# Exploring side-chain changes in a nanobody against TnpV

The target is the TnpV protein from Eubacteriales: MEITYRQVGDYLLPELELRSEEIRIIGKYGMLRRTYLKEYKPGWYQSMILTGKLDKHLADVEEQATIRFEQIVKQMKKAEGVTEELKNENQFVWIQKMNNIQARAMEIIGEELIFV

The starting nanobody, numbered sequentially like the target, is: EVQLVESGGGLVQPGGSLRLSCAASGFPFRFYRIAWFRQAPGKEREGVSGILVQSGSTYYADSVKGRFTISSDNAKNTVYLQMNSLRPEDTAVYYCARSILTSYGFGFPSGYSYWGKGTLVTVSS

This is the structural model for those sequences.
């Protein structure tokens, strides 16, 4: 028997019964997306609640944003020479570059997936 | 279009006060950390104060604690920096910047991806 999870509002709860259809995780991207829809797209938000589609949408955004973020960070690290060699040679510069890459990647995620 | 527009800079005598404004547009304001940085001639840009817009949590550099107060007016998408008891050492161009991420310290310029053009503050007798 495989352990499955049931989504209840903003929480992913383990289900020890055979009732759960899908394991879904709502993390920081899903939480940001929910808040954005509620405050900036309230009609869309209410429609998804009424049709029972909100939790799936939030989990899909969480998954897409997670994948896309890692892709963008990987691409920027390669393009800007942010490597394990740099980390070993100058950890302070490596940290600064990584912080900036992550900040820029988050801006792209916000524009593409979360604040739309 | 995303914009951060600083205003309120000017010439003031030591011990005086100024209120800087950072007007934000083109993005969902409440989801961001907004920070003020300053850069004096020949010096590196340094963090002054920051605010997490949604929670209202505030941060200050030690050099300005007790003299400067950061706040936001979410209805106007504007962050303010009230600067009291100004000193000549506060003379700088003041910039506002934004970031979604809050996992790094507020005062590190590398953690901010969008910057305003700045407003000049001169403190001199």
């Amino acid at each position: 028997m495989e352990i499955t999870y049931r989504q209840v509002g903003d929480y992913l709860l383990p289900e020890l019964e055979l009732r759960s259809e899908e394991i879904r995780i709502i993390g920081k991207y899903g939480m940001l997306r929910r808040t954005y829809l509620k405050e900036y797209k309230p009609g869309w938000y209410q429609s998804m609640i009424l049709t029972g589609k909100l939790d799936k949408h939030l989990a899909d955004v969480e998954e897409q944003a997670t994948i896309r973020f890692e892709q963008i960070v990987k691409q920027m690290k390669k393009a800007e020479g942010v490597t394990e060699e740099l980390k070993n040679e100058n950890q302070f510069v490596w940290i600064q570059k990584m912080n900036n890459i992550q900040a820029r990647a988050m801006e792209i995620i916000g524009e593409e997936l979360i604040f739309v | 279009e995303v914009q951060l527009v600083e205003s309120g800079g000017g010439l003031v005598q030591p011990g005086g006060s100024l209120r800087l404004s950072c007007a934000a547009s083109g993005f969902p304001f409440r989801f961001y950390r907004i920070a003020w940085f300053r850069q004096a001639p020949g010096k590196e840009r340094e963090g002054v104060s920051g605010i997490l817009v949604q929670s209202g949590s505030t941060y200050y550099a030690d050099s300005v604690k007790g003299r400067f107060t950061i706040s936001s007016d979410n209805a106007k998408n504007t962050v303010y920096l009230q600067m009291n008891s100004l000193r000549p050492e506060d003379t700088a161009v003041y910039y506002c910047a934004r970031s979604i991420l809050t996992s790094y310290g507020f005062g590190f310029p590398s953690g901010y991806s969008y910057w305003g053009k700045g407003t000049l503050v001169t403190v001199s007798s």

Every gain, loss and neutral effect described here, like every structure, is computed rather than measured.

## 1. Pro28Trp + Ser110Val

The starting nanobody is the first reference. Its Pro28, in CDR1, rests against target Tyr36, Tyr40 and Phe115. Its Ser110, in CDR3, touches target Gln96 and forms backbone hydrogen bonds with target Asn100.

The mutant is predicted to be damaging and is set aside. No reliable bound structure emerges. Tryptophan may be too bulky for proline's niche, or branched valine may disturb the backbone pairing, but the effects cannot be separated.

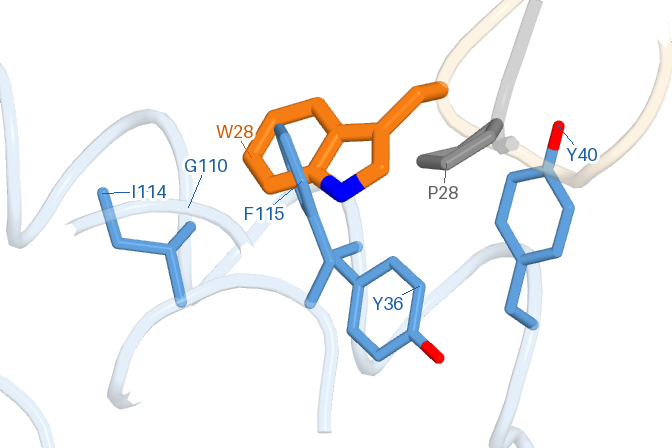
Pro28Trp overlaid on the reference pose, with the old side chain in gray, the new one in orange and target residues, including Tyr36, Tyr40 and Phe115, in blue. Only one of the repeated predictions is pictured each time, with dashes for its possible hydrogen bonds; the text goes by what most predictions agree on, which may be fewer bonds.

## 2. Ile100Val + Ser110Leu

Both changes lie in CDR3, where Ile100 contacts target Met106 and Ser110 meets target Gln96 and Asn100.

Predicted affinity decreases sharply, so the reference stays. The mutant cannot be placed with confidence. Shortening isoleucine may weaken a hydrophobic contact, while leucine may crowd a polar site.

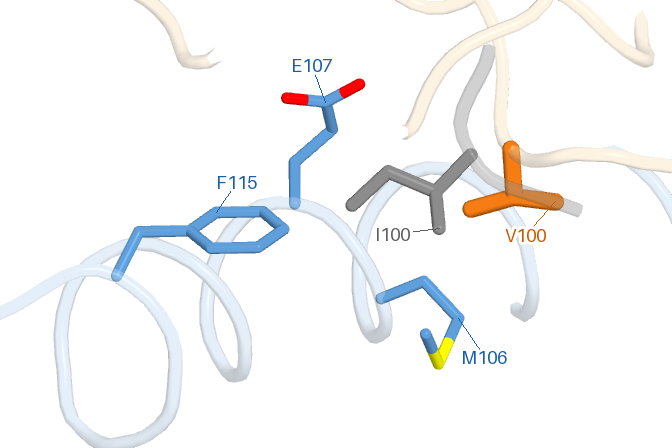
Ile100Val superimposed on the reference pose, near target Met106, Glu107 and Phe115.

## 3. Arg30Tyr

Arg30, in CDR1, lies against target Glu39 and forms a salt bridge with it.

The change is predicted to be tolerated, with no clear gain, and is not carried forward. Tyrosine contacts target Thr35 and Tyr40 instead, and binder Leu101 picks up a contact with target Ala103. The new packing probably offsets the lost charge pair.

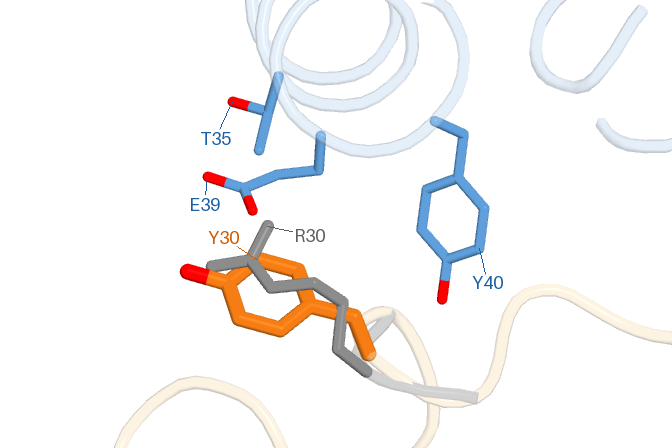
Arg30Tyr with target Thr35, Glu39 and Tyr40.

## 4. Tyr32Asp

In the reference, Tyr32 of CDR1 leans on target Phe115.

Aspartate is expected to reduce affinity greatly, and tyrosine is retained. The modelled complex is too uncertain to show new contacts, but a short, charged side chain is plausibly a poor partner for a hydrophobic ring.

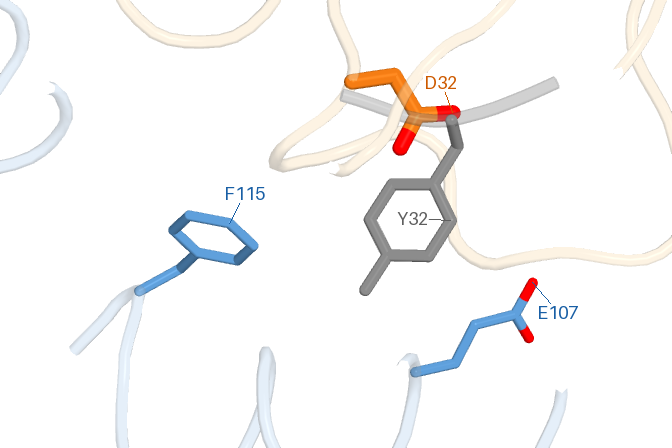
Tyr32Asp beside target Glu107 and Phe115.

## 5. Pro28Met + Arg98Asn + Ser110Tyr

Binder Pro28 meets the target's aromatic cluster of Tyr36, Tyr40 and Phe115. In CDR3, Arg98 makes a salt bridge with target Glu107, and Ser110 adjoins target Gln96 and Asn100.

This mutant is far inferior by the score and is discarded. It has no dependable binding geometry. Neutral asparagine cannot keep the salt bridge, and the other changes add bulk, so any of them could contribute.

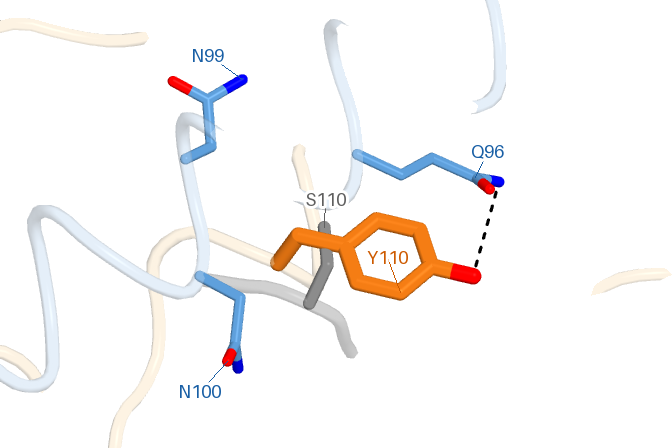
Ser110Tyr with target Gln96, Asn99 and Asn100.

## 6. Tyr32Phe + Leu101Lys

Binder Tyr32 touches target Phe115, whereas Leu101, in CDR3, has no consistent partner on the target.

The result is a large predicted loss, leaving the reference unchanged. How the mutant would sit is unclear. Phenylalanine keeps the ring, so the missing hydroxyl may matter, or lysine may place a charge where the loop needs a nonpolar group.

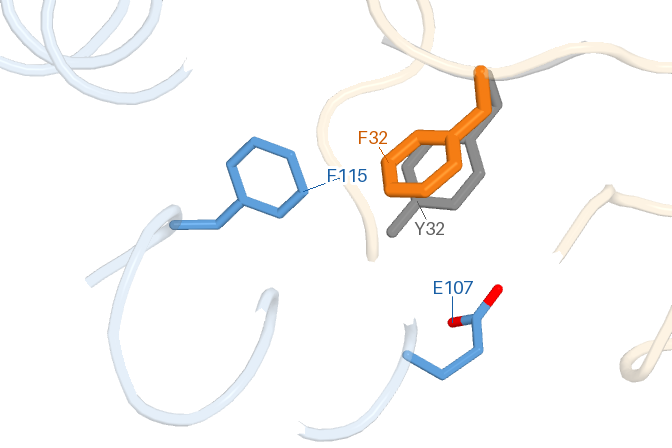
Tyr32Phe laid onto the reference pose, near target Glu107 and Phe115.

## 7. Ser110Asn

Here binder Ser110, which contacts target Gln96 and hydrogen-bonds with target Asn100, is changed alone.

Predicted affinity is essentially unchanged, and serine stays. Asparagine preserves the Gln96 contact and the backbone-to-backbone bond with Asn100, although a further hydrogen bond to that residue disappears. A modest polar side chain seems compatible with an interaction made largely by the main chain.

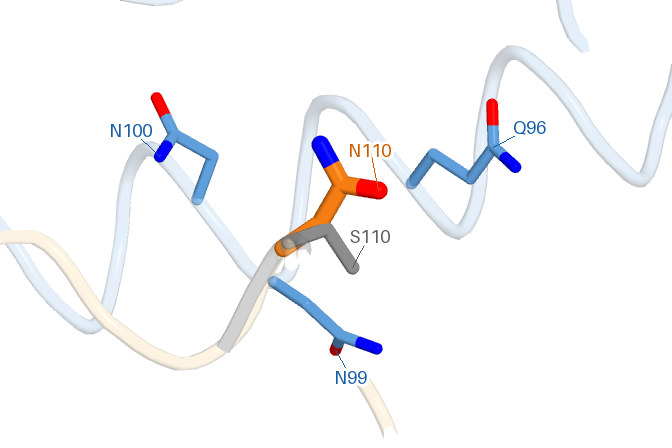
Ser110Asn next to target Gln96, Asn99 and Asn100.

## 8. Ser113Asp

Ser113, in CDR3, sits against target Ala103 and Arg104 and hydrogen-bonds to target Glu107.

The change is predicted to be severely damaging and is dropped. No trustworthy pose is available. A likely cause is that aspartate replaces a hydrogen-bond donor with a negative charge beside Glu107, a repulsion that nearby Arg104 apparently does not offset.

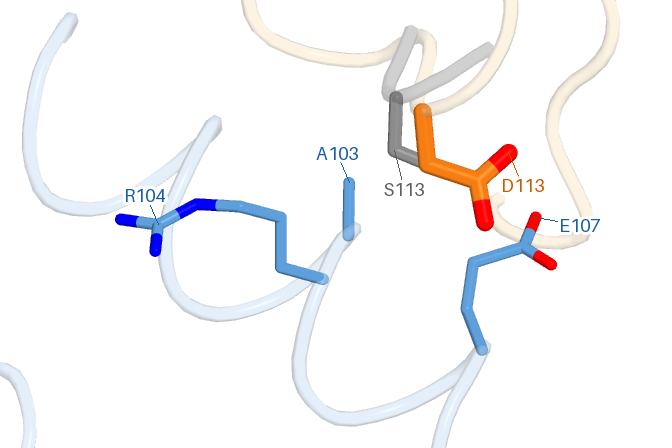
Ser113Asp overlaid on the reference pose, with target Ala103, Arg104 and Glu107.

## 9. Gln54Arg + Ser113Gln

Gln54, in CDR2, makes no persistent target contact. Binder Ser113 engages target Ala103, Arg104 and Glu107.

The pair is expected to enhance affinity, and this mutant becomes the reference. Arg54 forms a salt bridge with target Glu39, while Gln113 lies along Arg104 and Glu107 without serine's hydrogen bond. The nanobody shifts, and its Arg30 stops packing against Glu39. The added charge pair is an attractive explanation, but neither change is tested alone.

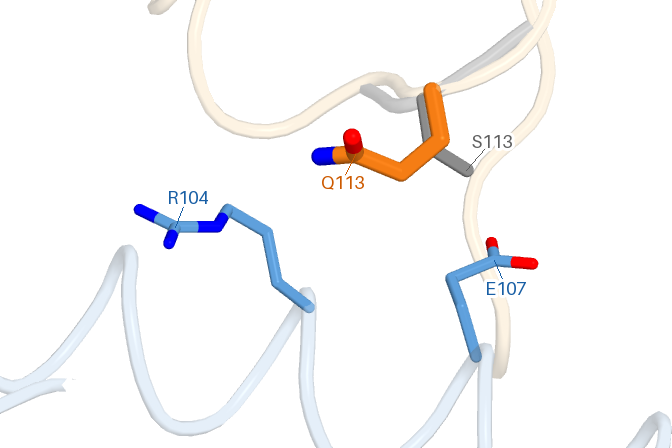
Ser113Gln with target Arg104 and Glu107, the previous binder superimposed on the new pose.

## 10. Tyr32Gly

This change removes the side chain of binder Tyr32, which contacts target Phe115.

Predicted affinity decreases steeply, so Tyr32 remains. The bound arrangement is uncertain, but glycine offers no ring and may loosen CDR1. Together with the aspartate mutant, this suggests that tyrosine's packing matters.

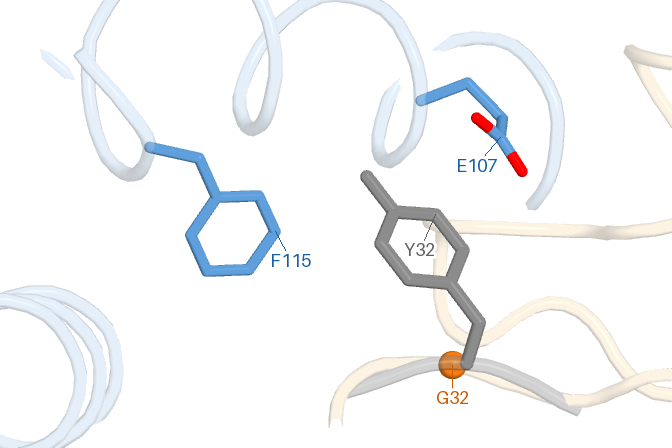
Tyr32Gly placed on the reference pose, beside target Glu107 and Phe115.

## 11. Pro28Phe

Binder Pro28, nestled against target Tyr36, Tyr40 and Phe115, is replaced by an aromatic residue.

The mutant is markedly inferior by the score and is not kept. It yields no convincing complex. An aromatic patch does not necessarily have room for another ring: proline's compact shape or backbone rigidity may be needed, which would also fit the mutants containing tryptophan and methionine here.

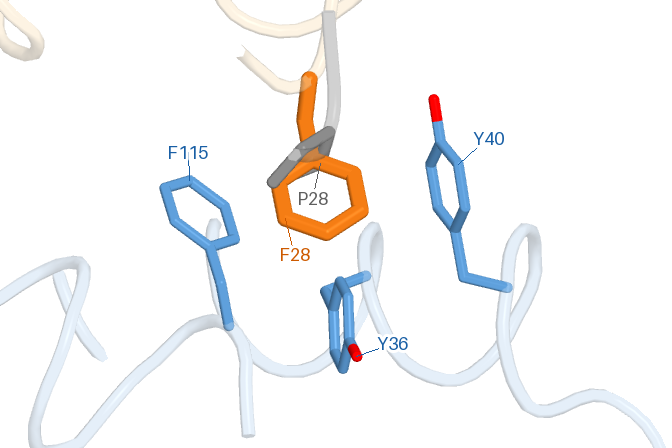
Pro28Phe among target Tyr36, Tyr40 and Phe115.

## 12. Phe31His

Phe31, in CDR1, is surrounded by target Leu32, Thr35, Tyr36, Tyr40 and Phe115.

Histidine brings a large predicted loss, and the reference holds. Its contacts cannot be assigned reliably. Although aromatic, histidine is smaller and more polar, and probably fills this mostly hydrophobic site poorly.

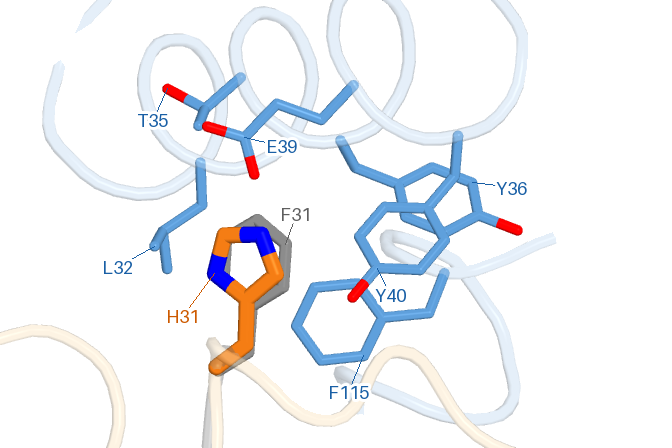
Phe31His overlaid on the reference pose, with target Leu32, Thr35, Tyr36, Glu39, Tyr40 and Phe115.

## 13. Gln113Thr

Binder Gln113, introduced in mutant 9, rests on target Arg104 and Glu107.

Threonine is predicted to be advantageous and enters the reference. It keeps those contacts and restores both the packing against target Ala103 and the hydrogen bond to Glu107. The pose shifts, and binder Tyr114 loses a hydrogen bond to target Glu111. Threonine probably suits this spot because it combines a serine-like hydroxyl with a methyl group for packing, without aspartate's charge.

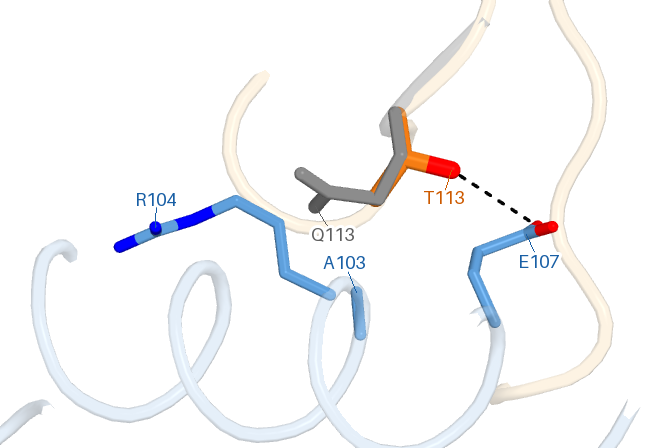
Gln113Thr with target Ala103, Arg104 and Glu107, the previous binder laid onto the new pose.

## 14. Gly111Thr

Gly111, in CDR3, only grazes target Ala103.

Predicted affinity increases, making this mutant the reference. The new threonine contacts target Asn99. It likely fills unused space against the helix and may also make the loop less flexible.

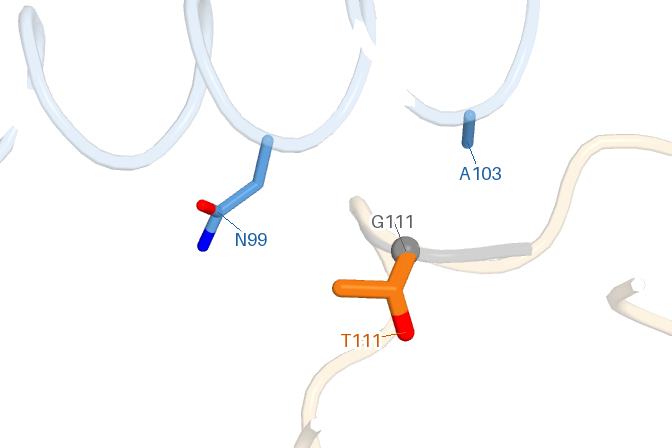
Gly111Thr near target Asn99 and Ala103.

## 15. Ser55Asp + Ile100Phe + Thr102Leu

Binder Ile100 now touches target Met106 and Phe115. Neither Ser55 in CDR2 nor Thr102 in CDR3 has a stable target contact.

The mutant is superior by the score, and all three changes are kept. Phe100 retains isoleucine's partners, reaches target Leu32 and Gly110, and makes a backbone hydrogen bond to target Glu107. Binder Leu101 loses its contact with Met106, while Asp55 and Leu102 still lack steady partners. Fuller hydrophobic packing by the ring is the most visible explanation, although the other changes could act indirectly.

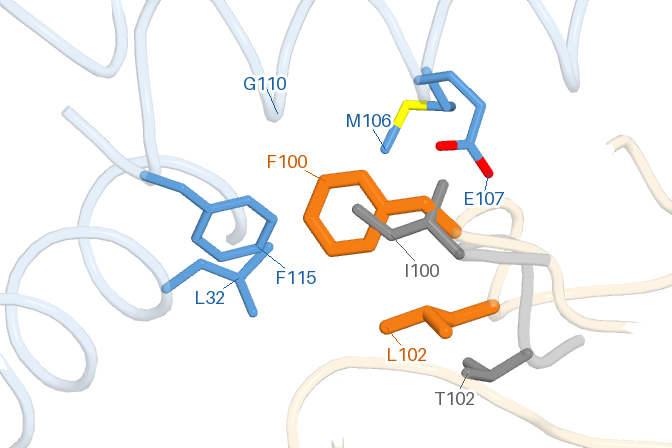
Ile100Phe + Thr102Leu with target Leu32, Met106, Glu107, Gly110 and Phe115.

## The resulting nanobody

Mutant 15 is the best design overall, with a large predicted gain over the start and a confidently modelled interface. It carries Gln54Arg + Ser55Asp + Ile100Phe + Thr102Leu + Gly111Thr + Ser113Thr.

Its sequence is: EVQLVESGGGLVQPGGSLRLSCAASGFPFRFYRIAWFRQAPGKEREGVSGILVRDGSTYYADSVKGRFTISSDNAKNTVYLQMNSLRPEDTAVYYCARSFLLSYGFGFPSTYTYWGKGTLVTVSS

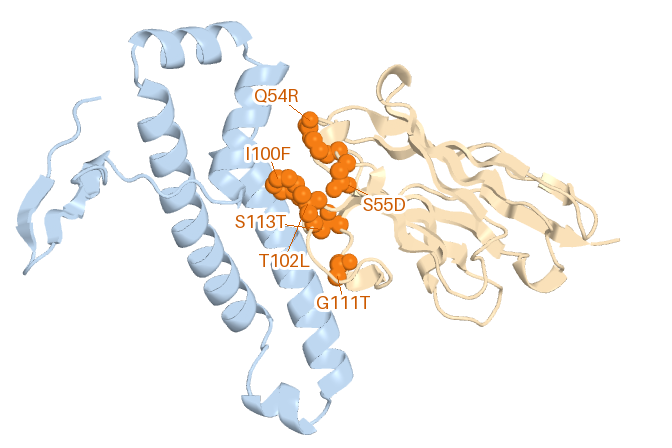
The final complex, with the target in pale blue, the binder in pale orange and side chains that differ from the start as orange spheres.

## What TnpV wants from a binder

The predictions favor close hydrophobic packing over target Leu32, Tyr36, Tyr40, Met106 and Phe115. The binder supplies it with compact Pro28 and the aromatic rings of Phe31, Tyr32 and Phe100, all of which touch Phe115.

Around this patch, the models favor positive charges and hydrogen-bond donors facing the target's glutamates. Binder Arg30 and Arg54 pair with target Glu39, though tyrosine is tolerated at position 30, and binder Arg98 and Thr113 engage target Glu107. Further along that helix, serine or asparagine at binder position 110 maintains backbone pairing with target Asn100, and binder Thr111 adds packing against target Asn99. Support for Arg54, Arg98 and Phe100 is less direct, because those positions are changed only in combination.

The predictions argue against a bulky residue at binder position 28, a more polar ring at 31, loss of the tyrosine ring at 32, and a negative charge at 113. Hydrophobic replacements at 110 also warrant caution, although they appear only alongside other changes.